Scientist: The target is ICEBs1 excisionase: MNAKTDDVFVRSAELQEMLGVKRTKAFLIIKQLNKELADKGYITIRGRVPRKYFYERLGIVGAKA

The starting antibody Fv is: VH: QVQLVQSGAEVKKPGSSVKVSCKASGGTLSLLHISWVRQAPGQGLEWMGWIFPVLDKINYAQKFQGRVIITADESSNTAYMELNSLKSEDTAVYYCAKMLNEIESKTGKLITPGLDIWGQGTMVTVSS VL: DIVLTQTPLSLPVSLGDQASISCRSSQSLVDSYGNTWLHWYLQKPGQSPKLLIYKASNRFSGVPDRFSGSGSGTDFTLKISRVEAEDLGVYFCSQNLVGSPITFGAGTKLELK

The two are predicted to dock like this:
């Protein structure tokens, strides 16, 4: 773990602020994205999603570059 | 990267309805703002409305309020636009487009400046 | 609704010319955080519009540096330093200021003399 572990992952509180969603919706989004990753064979951590993957699924330019 | 693929061209009679699909790939539809924009032959661009599924928010242009229904289906990663009571003036190419997602550095909030990825367009012809 | 007025409506050029297109808004497009909600698109014949410039001056990914946007408030300019054949088509400005319906300018057709 490097000193920037929170920069690597997005958690519920950040999602709520970023997207303007409530806590329940934020957890559902994280769960959905982690299911997508698990279906692709990646190991996931409950309650957080990799920032790079989150930005990719938002279609943010440069998220994969 | 995100791509938007729309359903094929349609020919309709006045008074009928059309439902155009917009399938997203490379992104999670519920996290995208999808706008619908049309262009009559030889004319400019006209915004019809947008949907942001994660917030359950839909916004219609006043001109189309009551005639247009915009929906999203998460299971198929597909957005839809249905236009009812068609008239010859509705003959146009209909585009779906996603809004650019940017995380604003000052606030950490998502903002959507402009339309960065467009579908290929769906020609809808309304003729008597 | 916010009205965007583009000038000129038609711009005949020779390849290699500098081109300049104006867009004027009926009200300020700057929000309280300093963001400017004016964007430029190119629609080539038979194609969907493509984003060129967002937030007045930011080039979208893959857009050549011969395209530049400037302006703030209500008056905006798109410049092409040296027109190439692939740049021909119709240019639209657009705004999506929060709280207002999205609107587009009428377009400027960049075409060969």
């Amino acid at each position: 773990m490097n000193a920037k572990t929170d920069d690597v992952f997005v958690r519920s509180a950040e999602l709520q602020e970023m997207l303007g969603v409530k806590r329940t919706k934020a957890f559902l989004i994280i769960k959905q994205l982690n299911k997508e990753l698990a279906d692709k064979g990646y190991i996931t951590i409950r309650g957080r999603v990799p920032r790079k993957y989150f930005y990719e699924r938002l279609g943010i330019v440069g998220a994969k570059a | 990267q995100v791509q938007l693929v729309q359903s094929g061209a349609e020919v309709k009679k006045p008074g009928s309805s059309v439902k155009v699909s917009c399938k997203a790939s490379g992104g999670t539809l519920s996290l995208l703002h999808i706008s619908w924009v049309r262009q009559a032959p030889g004319q400019g661009l006209e915004w019809m409305g947008w949907i942001f599924p994660v917030l359950d928010k839909i916004n219609y242009a006043q001109k189309f309020q009551g005639r247009v229904i915009i929906t999203a289906d998460e299971s198929s990663n597909t957005a839809y636009m249905e236009l009812n009571s068609l008239k010859s003036e509705d003959t146009a190419v209909y585009y779906c487009a996603k809004m650019l997602n940017e995380i604003e550095s000052k606030t950490g909030k998502l903002i959507t400046p402009g339309l960065d990825i467009w579908g290929q367009g769906t020609m809808v012809t309304v003729s008597s | 609704d916010i009205v965007l007025t583009q000038t000129p409506l038609s711009l005949p050029v020779s390849l290699g010319d500098q081109a300049s297109i104006s867009c004027r808004s009926s009200q300020s497009l700057v929000d309280s955080y300093g963001n400017t909600w004016l964007h430029w698109y190119l629609q080539k014949p038979g194609q969907s519009p493509k984003l060129l410039i967002y937030k007045a001056s930011n080039r979208f990914s893959g857009v050549p540096d011969r395209f530049s946007g400037s302006g703030s408030g209500t008056d905006f300019t798109l410049k092409i330093s040296r027109v190439e054949a692939e740049d021909l088509g119709v240019y639209f400005c657009s705004q999506n200021l929060v709280g207002s319906p999205i609107t587009f300018g009428a377009g400027t057709k960049l075409e060969l003399k």

Colleague: Every structure and outcome here is a computed prediction, not an experimental measurement.

Scientist: I number each chain sequentially, marking the binder's heavy and light chains H: and L: and leaving target residues unprefixed. What happens to binding when the binder carries H:L55T, H:N101K and H:T107S?

Colleague: Predicted binding improves, and this becomes the current lead. In CDR-H3, H:Asn101 hydrogen-bonds to the Leu58 backbone, whereas H:Lys101 lies against Ile60 and pairs backbones with Val61. H:Thr55 keeps the leucine's contact with Val21, and position 107 stays off the target.

The pose also shifts. H:Lys57 now bonds to the Leu19 and Gly20 backbone and H:Leu100 meets Val61, while H:Gly27 and H:Thr28 lose backbone bonds to Arg57, and H:Thr28 lets go of Glu36. No single change can take the credit.

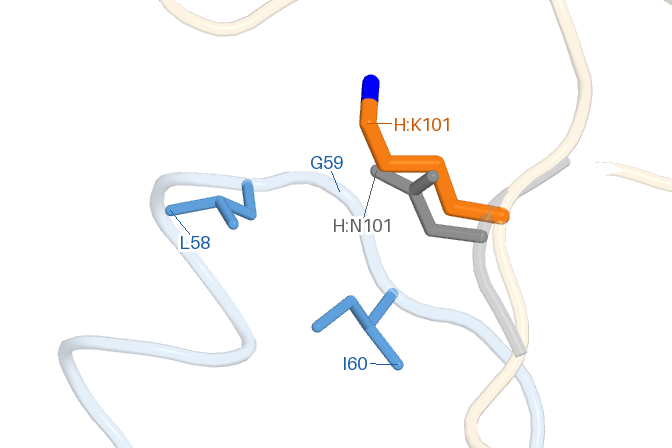
H:N101K beside Leu58, Gly59 and Ile60, with the old side chain gray, the new one orange and target residues blue. Only one of the repeated predictions is pictured each time, with dashes for its possible hydrogen bonds; the discussion ignores those that don't recur across predictions.

Scientist: Up, down or flat: how do H:V54D, H:E102F and H:K109Y affect binding?

Colleague: Sharply down in the prediction, with no reliable pose. In the current lead, H:Val54 of CDR-H2 rests on Ile29, while the other two residues only graze the target. A charge beside that hydrophobic side chain may be costly, but this round does not isolate it.

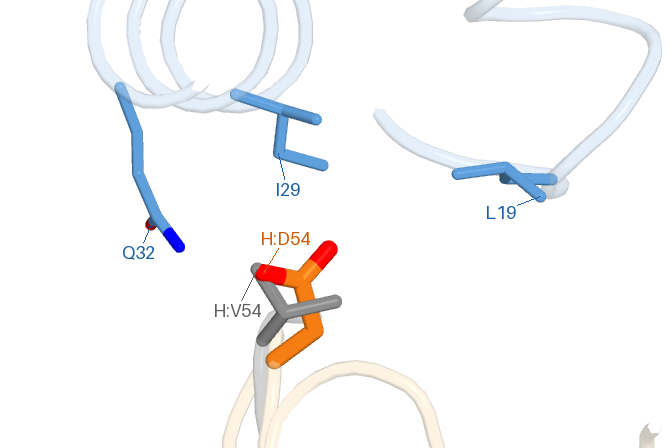
H:V54D overlaid on the earlier pose, near Leu19, Ile29 and Gln32.

Scientist: What are H:F52L, H:V54T and H:K57H likely to do?

Colleague: They are expected to diminish binding greatly, and the binder's placement becomes uncertain. These CDR-H2 changes shrink a residue that brushes Leu19 and Leu58, make the Ile29 contact more polar, and remove the lysine that bonds to Leu19 and Gly20. Any of these could contribute.

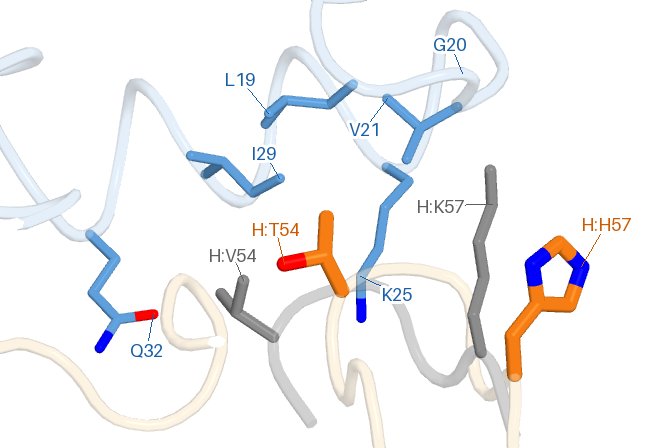
H:V54T and H:K57H, with target residues including Leu19, Gly20 and Ile29.

Scientist: Do H:L31V, H:V54H and H:K109E make this a weaker binder?

Colleague: Yes, it is predicted to be much weaker, with no dependable pose to inspect. Valine may fall short of Arg57, which H:Leu31 touches. Histidine may suit Ile29 poorly, and H:Glu109 could repel nearby Glu17.

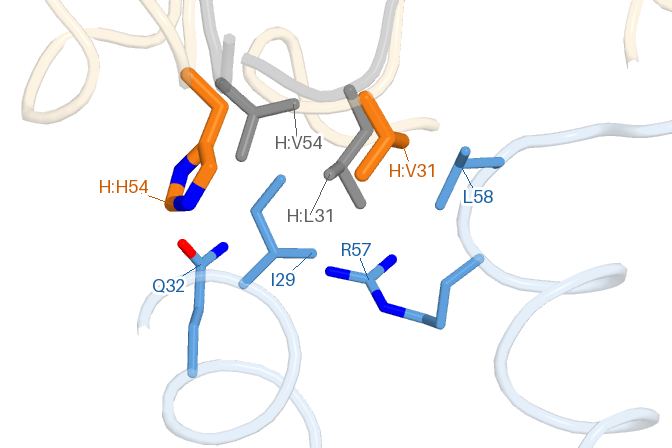
H:V54H and H:L31V overlaid on the earlier pose, with Ile29, Gln32, Arg57 and Leu58.

Scientist: What happens with H:S30R and L:V98K?

Colleague: Modelled binding improves, and both join the current lead. H:Ser30 in CDR-H1 hardly reaches Gln32, but the longer arginine hydrogen-bonds to it. H:Lys101 also gains a bond to the Leu58 backbone. Neither L:Val98 nor L:Lys98 in CDR-L3 holds a target contact, so the arginine is the more obvious explanation, though an unproven one.

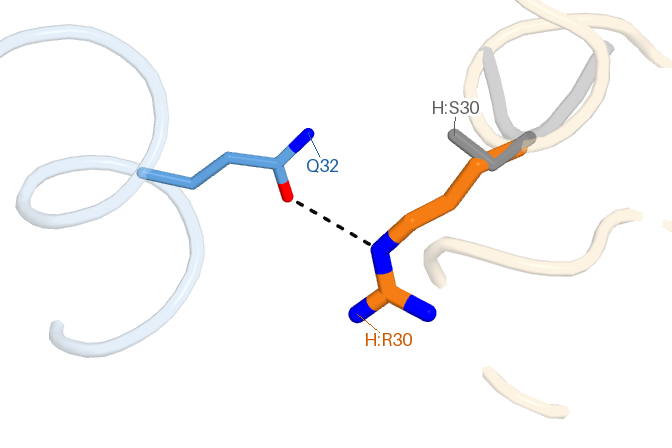
H:S30R beside Gln32.

Scientist: Is H:E104N up, down or flat?

Colleague: Flat, by prediction, so the current lead stands. Neither side chain at this CDR-H3 position engages the target, which may be why removing the charge matters little.

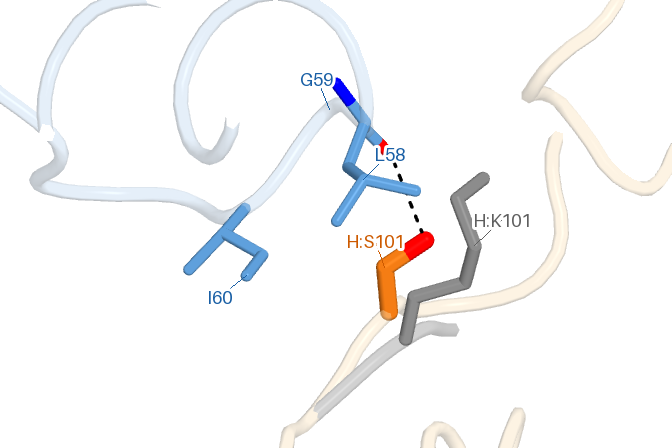
Scientist: Before moving on, what are H:T55F and H:K101S likely to do?

Colleague: That pair belongs ahead of H:E104N in the order, against the same current lead. It is expected to diminish binding and is not kept. H:Phe55 touches Leu19 as well as Val21. H:Ser101 keeps the Leu58 hydrogen bond and the Ile60 contact, but loses the lysine's packing against Leu58 and backbone pairing with Val61. The pose shifts, restoring some CDR-H1 contacts while H:Lys57 and H:Leu100 lose theirs. This partly reverses the first round's shift and appears a poor trade, though either change could cause it.

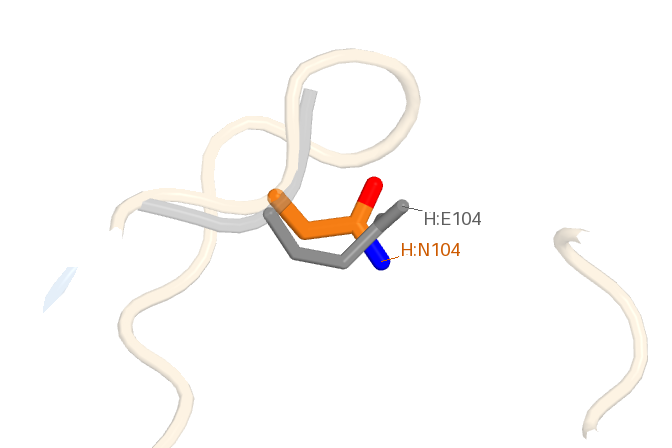
H:E104N, with no target residue close enough to draw.

Scientist: Does H:P113T weaken the binder?

Colleague: No, computed binding is about unchanged, and the proline stays. Neither residue has a lasting target contact, and CDR-H3 seems not to need proline's rigidity here.

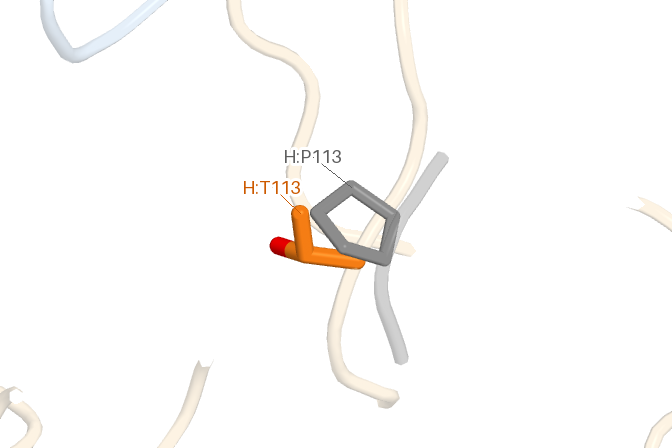
H:P113T, with no target residue near enough to show.

Scientist: What happens when the binder carries H:S105P?

Colleague: Binding is predicted to improve, and the change enters the current lead. The contacts do not explain it, since neither residue steadily touches the target. Proline restricts the backbone, so it might hold CDR-H3 in a useful shape.

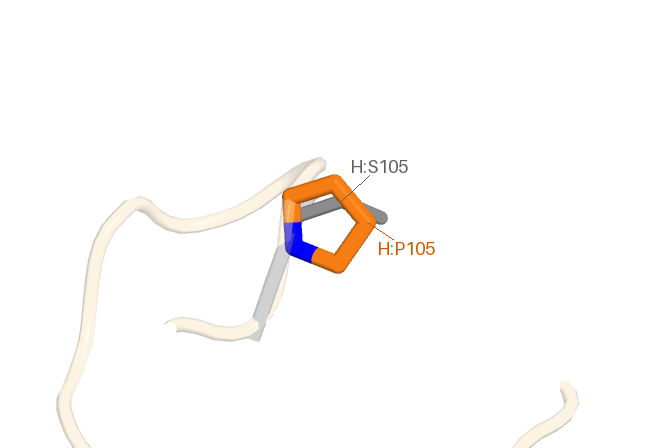
H:S105P, with no target residue within drawing range.

Scientist: Up, down or flat for H:K57H alone?

Colleague: Far down, as modelled. H:Lys57 bonds to the backbone of both Leu19 and Gly20, while histidine retains only Gly20. A long, flexible side chain ending in a charged amine probably serves those carbonyls better than a short ring. This change might also account for the loss when it comes with H:F52L and H:V54T, so that round says little about them.

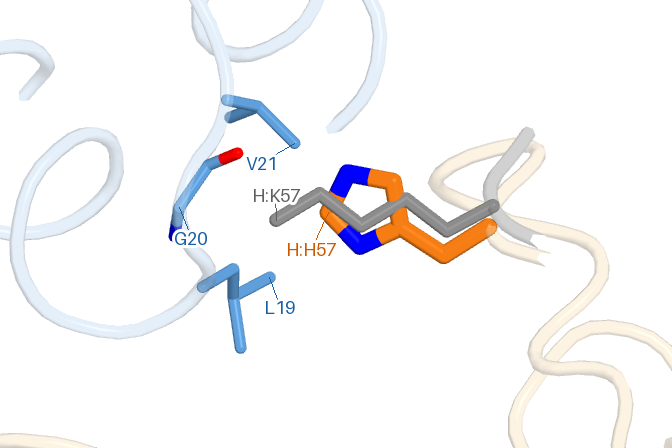
H:K57H beside Leu19, Gly20 and Val21.

Scientist: What is H:L31Y likely to do to binding?

Colleague: It is expected to enhance it, and this becomes the current lead. H:Leu31 leans only on Arg57. Tyrosine spreads across Leu33, Glu36, Arg57 and Leu58 and hydrogen-bonds to Glu36. A broad ring tipped with a hydroxyl seems well matched to this partly hydrophobic, partly charged helical surface. The gain comes even though H:Arg30 loses its bond to Gln32.

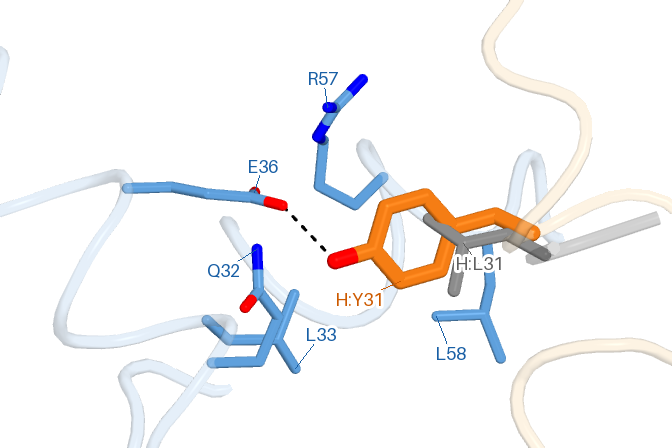
H:L31Y among Gln32, Leu33, Glu36, Arg57 and Leu58.

Scientist: Does H:E102S make it a weaker binder?

Colleague: No, predicted binding is much the same, and the change is left out. Glutamate and serine both just skim Ile60 and Val61, suggesting that this side chain contributes little.

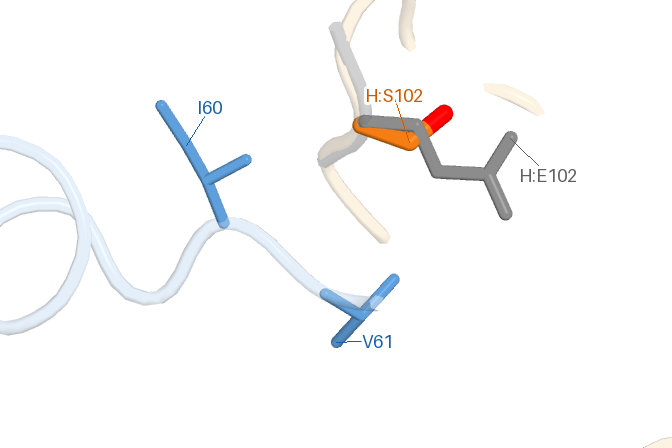
H:E102S near Ile60 and Val61.

Scientist: What happens to binding with H:K101R?

Colleague: It deteriorates severely in the prediction. Yet arginine keeps the hydrogen bond and packing with Leu58 and the backbone pairing with Val61. Elsewhere, H:Leu110 stops packing against Met18 and H:Phe52 gains Leu19. Those differences hardly explain so large a drop. Perhaps the bulkier guanidinium group fits poorly, since positive charge alone is evidently not enough.

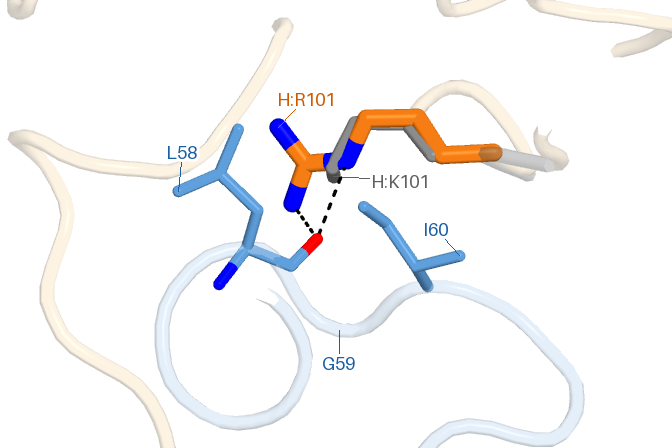
H:K101R beside Leu58, Gly59 and Ile60.

Scientist: Is H:V54L up, down or flat?

Colleague: Computed binding is flat, so valine stays. Leucine keeps Ile29 and adds Leu58, and H:Arg30 regains its bond to Gln32. However, H:Asp56 loses its packing against Lys25, as does H:Leu110 against Ile60. The site seems to accept a larger aliphatic residue, with gains and losses cancelling.

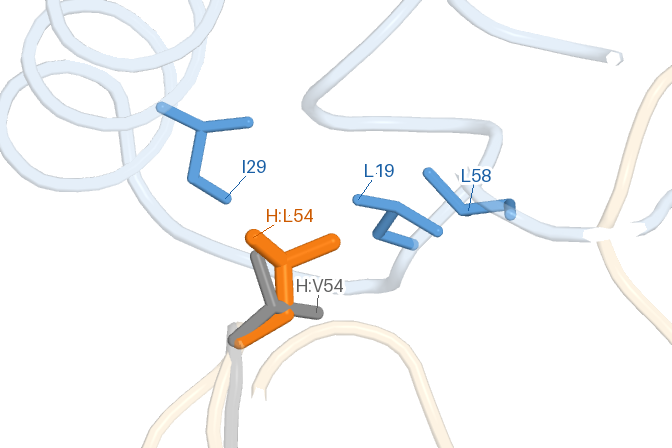
H:V54L with Leu19, Ile29 and Leu58.

Scientist: What are H:K57S and H:K109L likely to do?

Colleague: They are predicted to diminish binding greatly, leaving no trustworthy pose. H:Lys109 only brushes Glu17 and Met18, whereas serine is probably too short to replace the bonds from H:Lys57 to Leu19 and Gly20. That agrees with H:K57H, though H:K109L may share the blame.

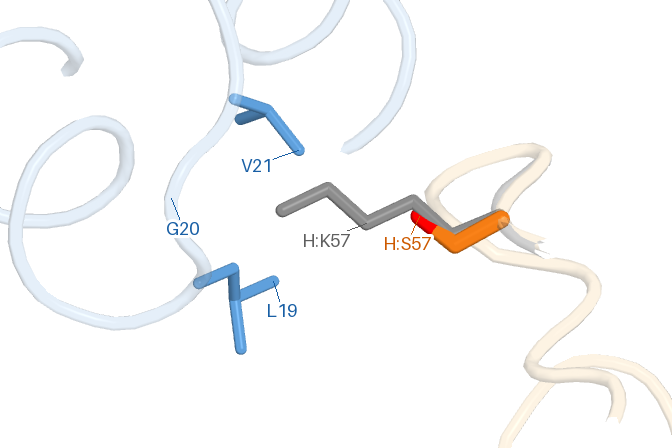
H:K57S overlaid on the earlier pose, near Leu19, Gly20 and Val21.

Scientist: Do H:T55S, H:K101R and H:I103G weaken the binder?

Colleague: Yes, it is modelled as far weaker. H:Ile103 nestles against Met18, Tyr55 and Ile60, while glycine scarcely reaches Ile60. H:Thr55 sits against Leu19 and Val21, while serine only grazes Val21. New contacts from H:Phe52 to Leu19, H:Lys109 to Glu17 and H:Arg101 to Ile60 do not compensate. Lost hydrophobic packing plausibly hurts, but H:K101R causes a large predicted drop alone, so the cost of the other two is unknown.

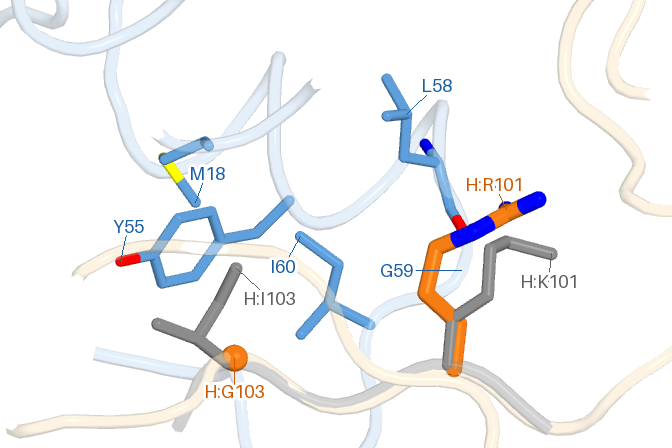
H:K101R and H:I103G with Met18, Tyr55, Leu58, Gly59 and Ile60.

Scientist: What happens with H:L100M?

Colleague: Binding is expected to stay level, and leucine is retained. Both hydrophobic side chains lie against Val61, so either seems adequate, although with methionine H:Leu110 loses its Ile60 contact.

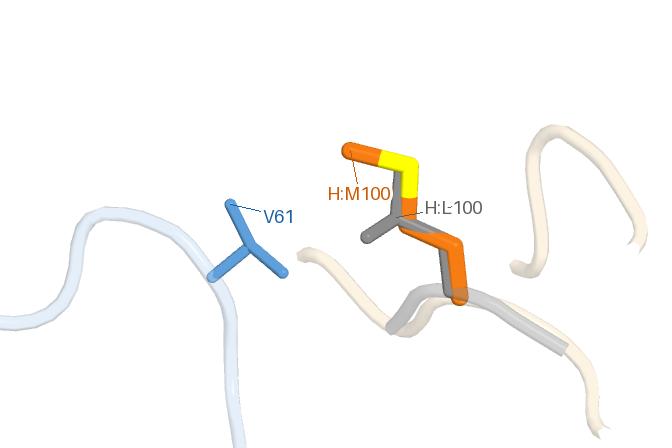
H:L100M beside Val61.

Scientist: Which design is best overall?

Colleague: The one carrying H:S30R, H:L31Y, H:L55T, H:N101K, H:S105P, H:T107S and L:V98K. It is predicted to bind far better than the start, with a confidently modelled interface. Its sequence is: VH: QVQLVQSGAEVKKPGSSVKVSCKASGGTLRYLHISWVRQAPGQGLEWMGWIFPVTDKINYAQKFQGRVIITADESSNTAYMELNSLKSEDTAVYYCAKMLKEIEPKSGKLITPGLDIWGQGTMVTVSS VL: DIVLTQTPLSLPVSLGDQASISCRSSQSLVDSYGNTWLHWYLQKPGQSPKLLIYKASNRFSGVPDRFSGSGSGTDFTLKISRVEAEDLGVYFCSQNLKGSPITFGAGTKLELK

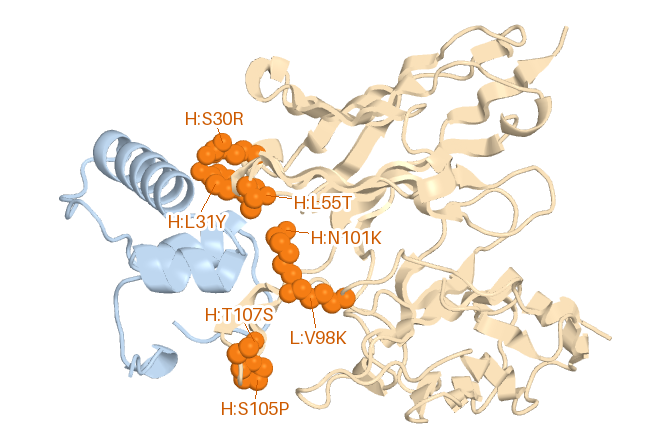
The whole final complex, with the target pale blue, the binder pale orange and side chains that differ from the start as orange spheres.

Scientist: What does this target want from a binder?

Colleague: The predictions favor a heavy-chain interface that combines hydrogen bonds to the target's backbone with hydrophobic packing. H:Lys57 reaches Leu19 and Gly20, H:Lys101 holds Leu58 and Val61, and H:Leu110 pairs backbones with Met18. H:Tyr31 supplies a ring and a hydroxyl for the surface around Leu33 and Glu36. Aliphatic side chains cover the hydrophobic patches: H:Val54 on Ile29, H:Leu100 on Val61, and H:Ile103 on Met18, Tyr55 and Ile60. H:Thr28 adds a hydrogen bond to Arg57 and H:Asp56 a salt bridge to Lys25, while H:Pro105 is favored without any steady contact.

The predictions argue against replacing H:Lys57 or H:Lys101, even with arginine in the latter case. More tentatively, because those changes come only in combinations, they discourage polar replacements for H:Val54 and removing the side chain of H:Ile103.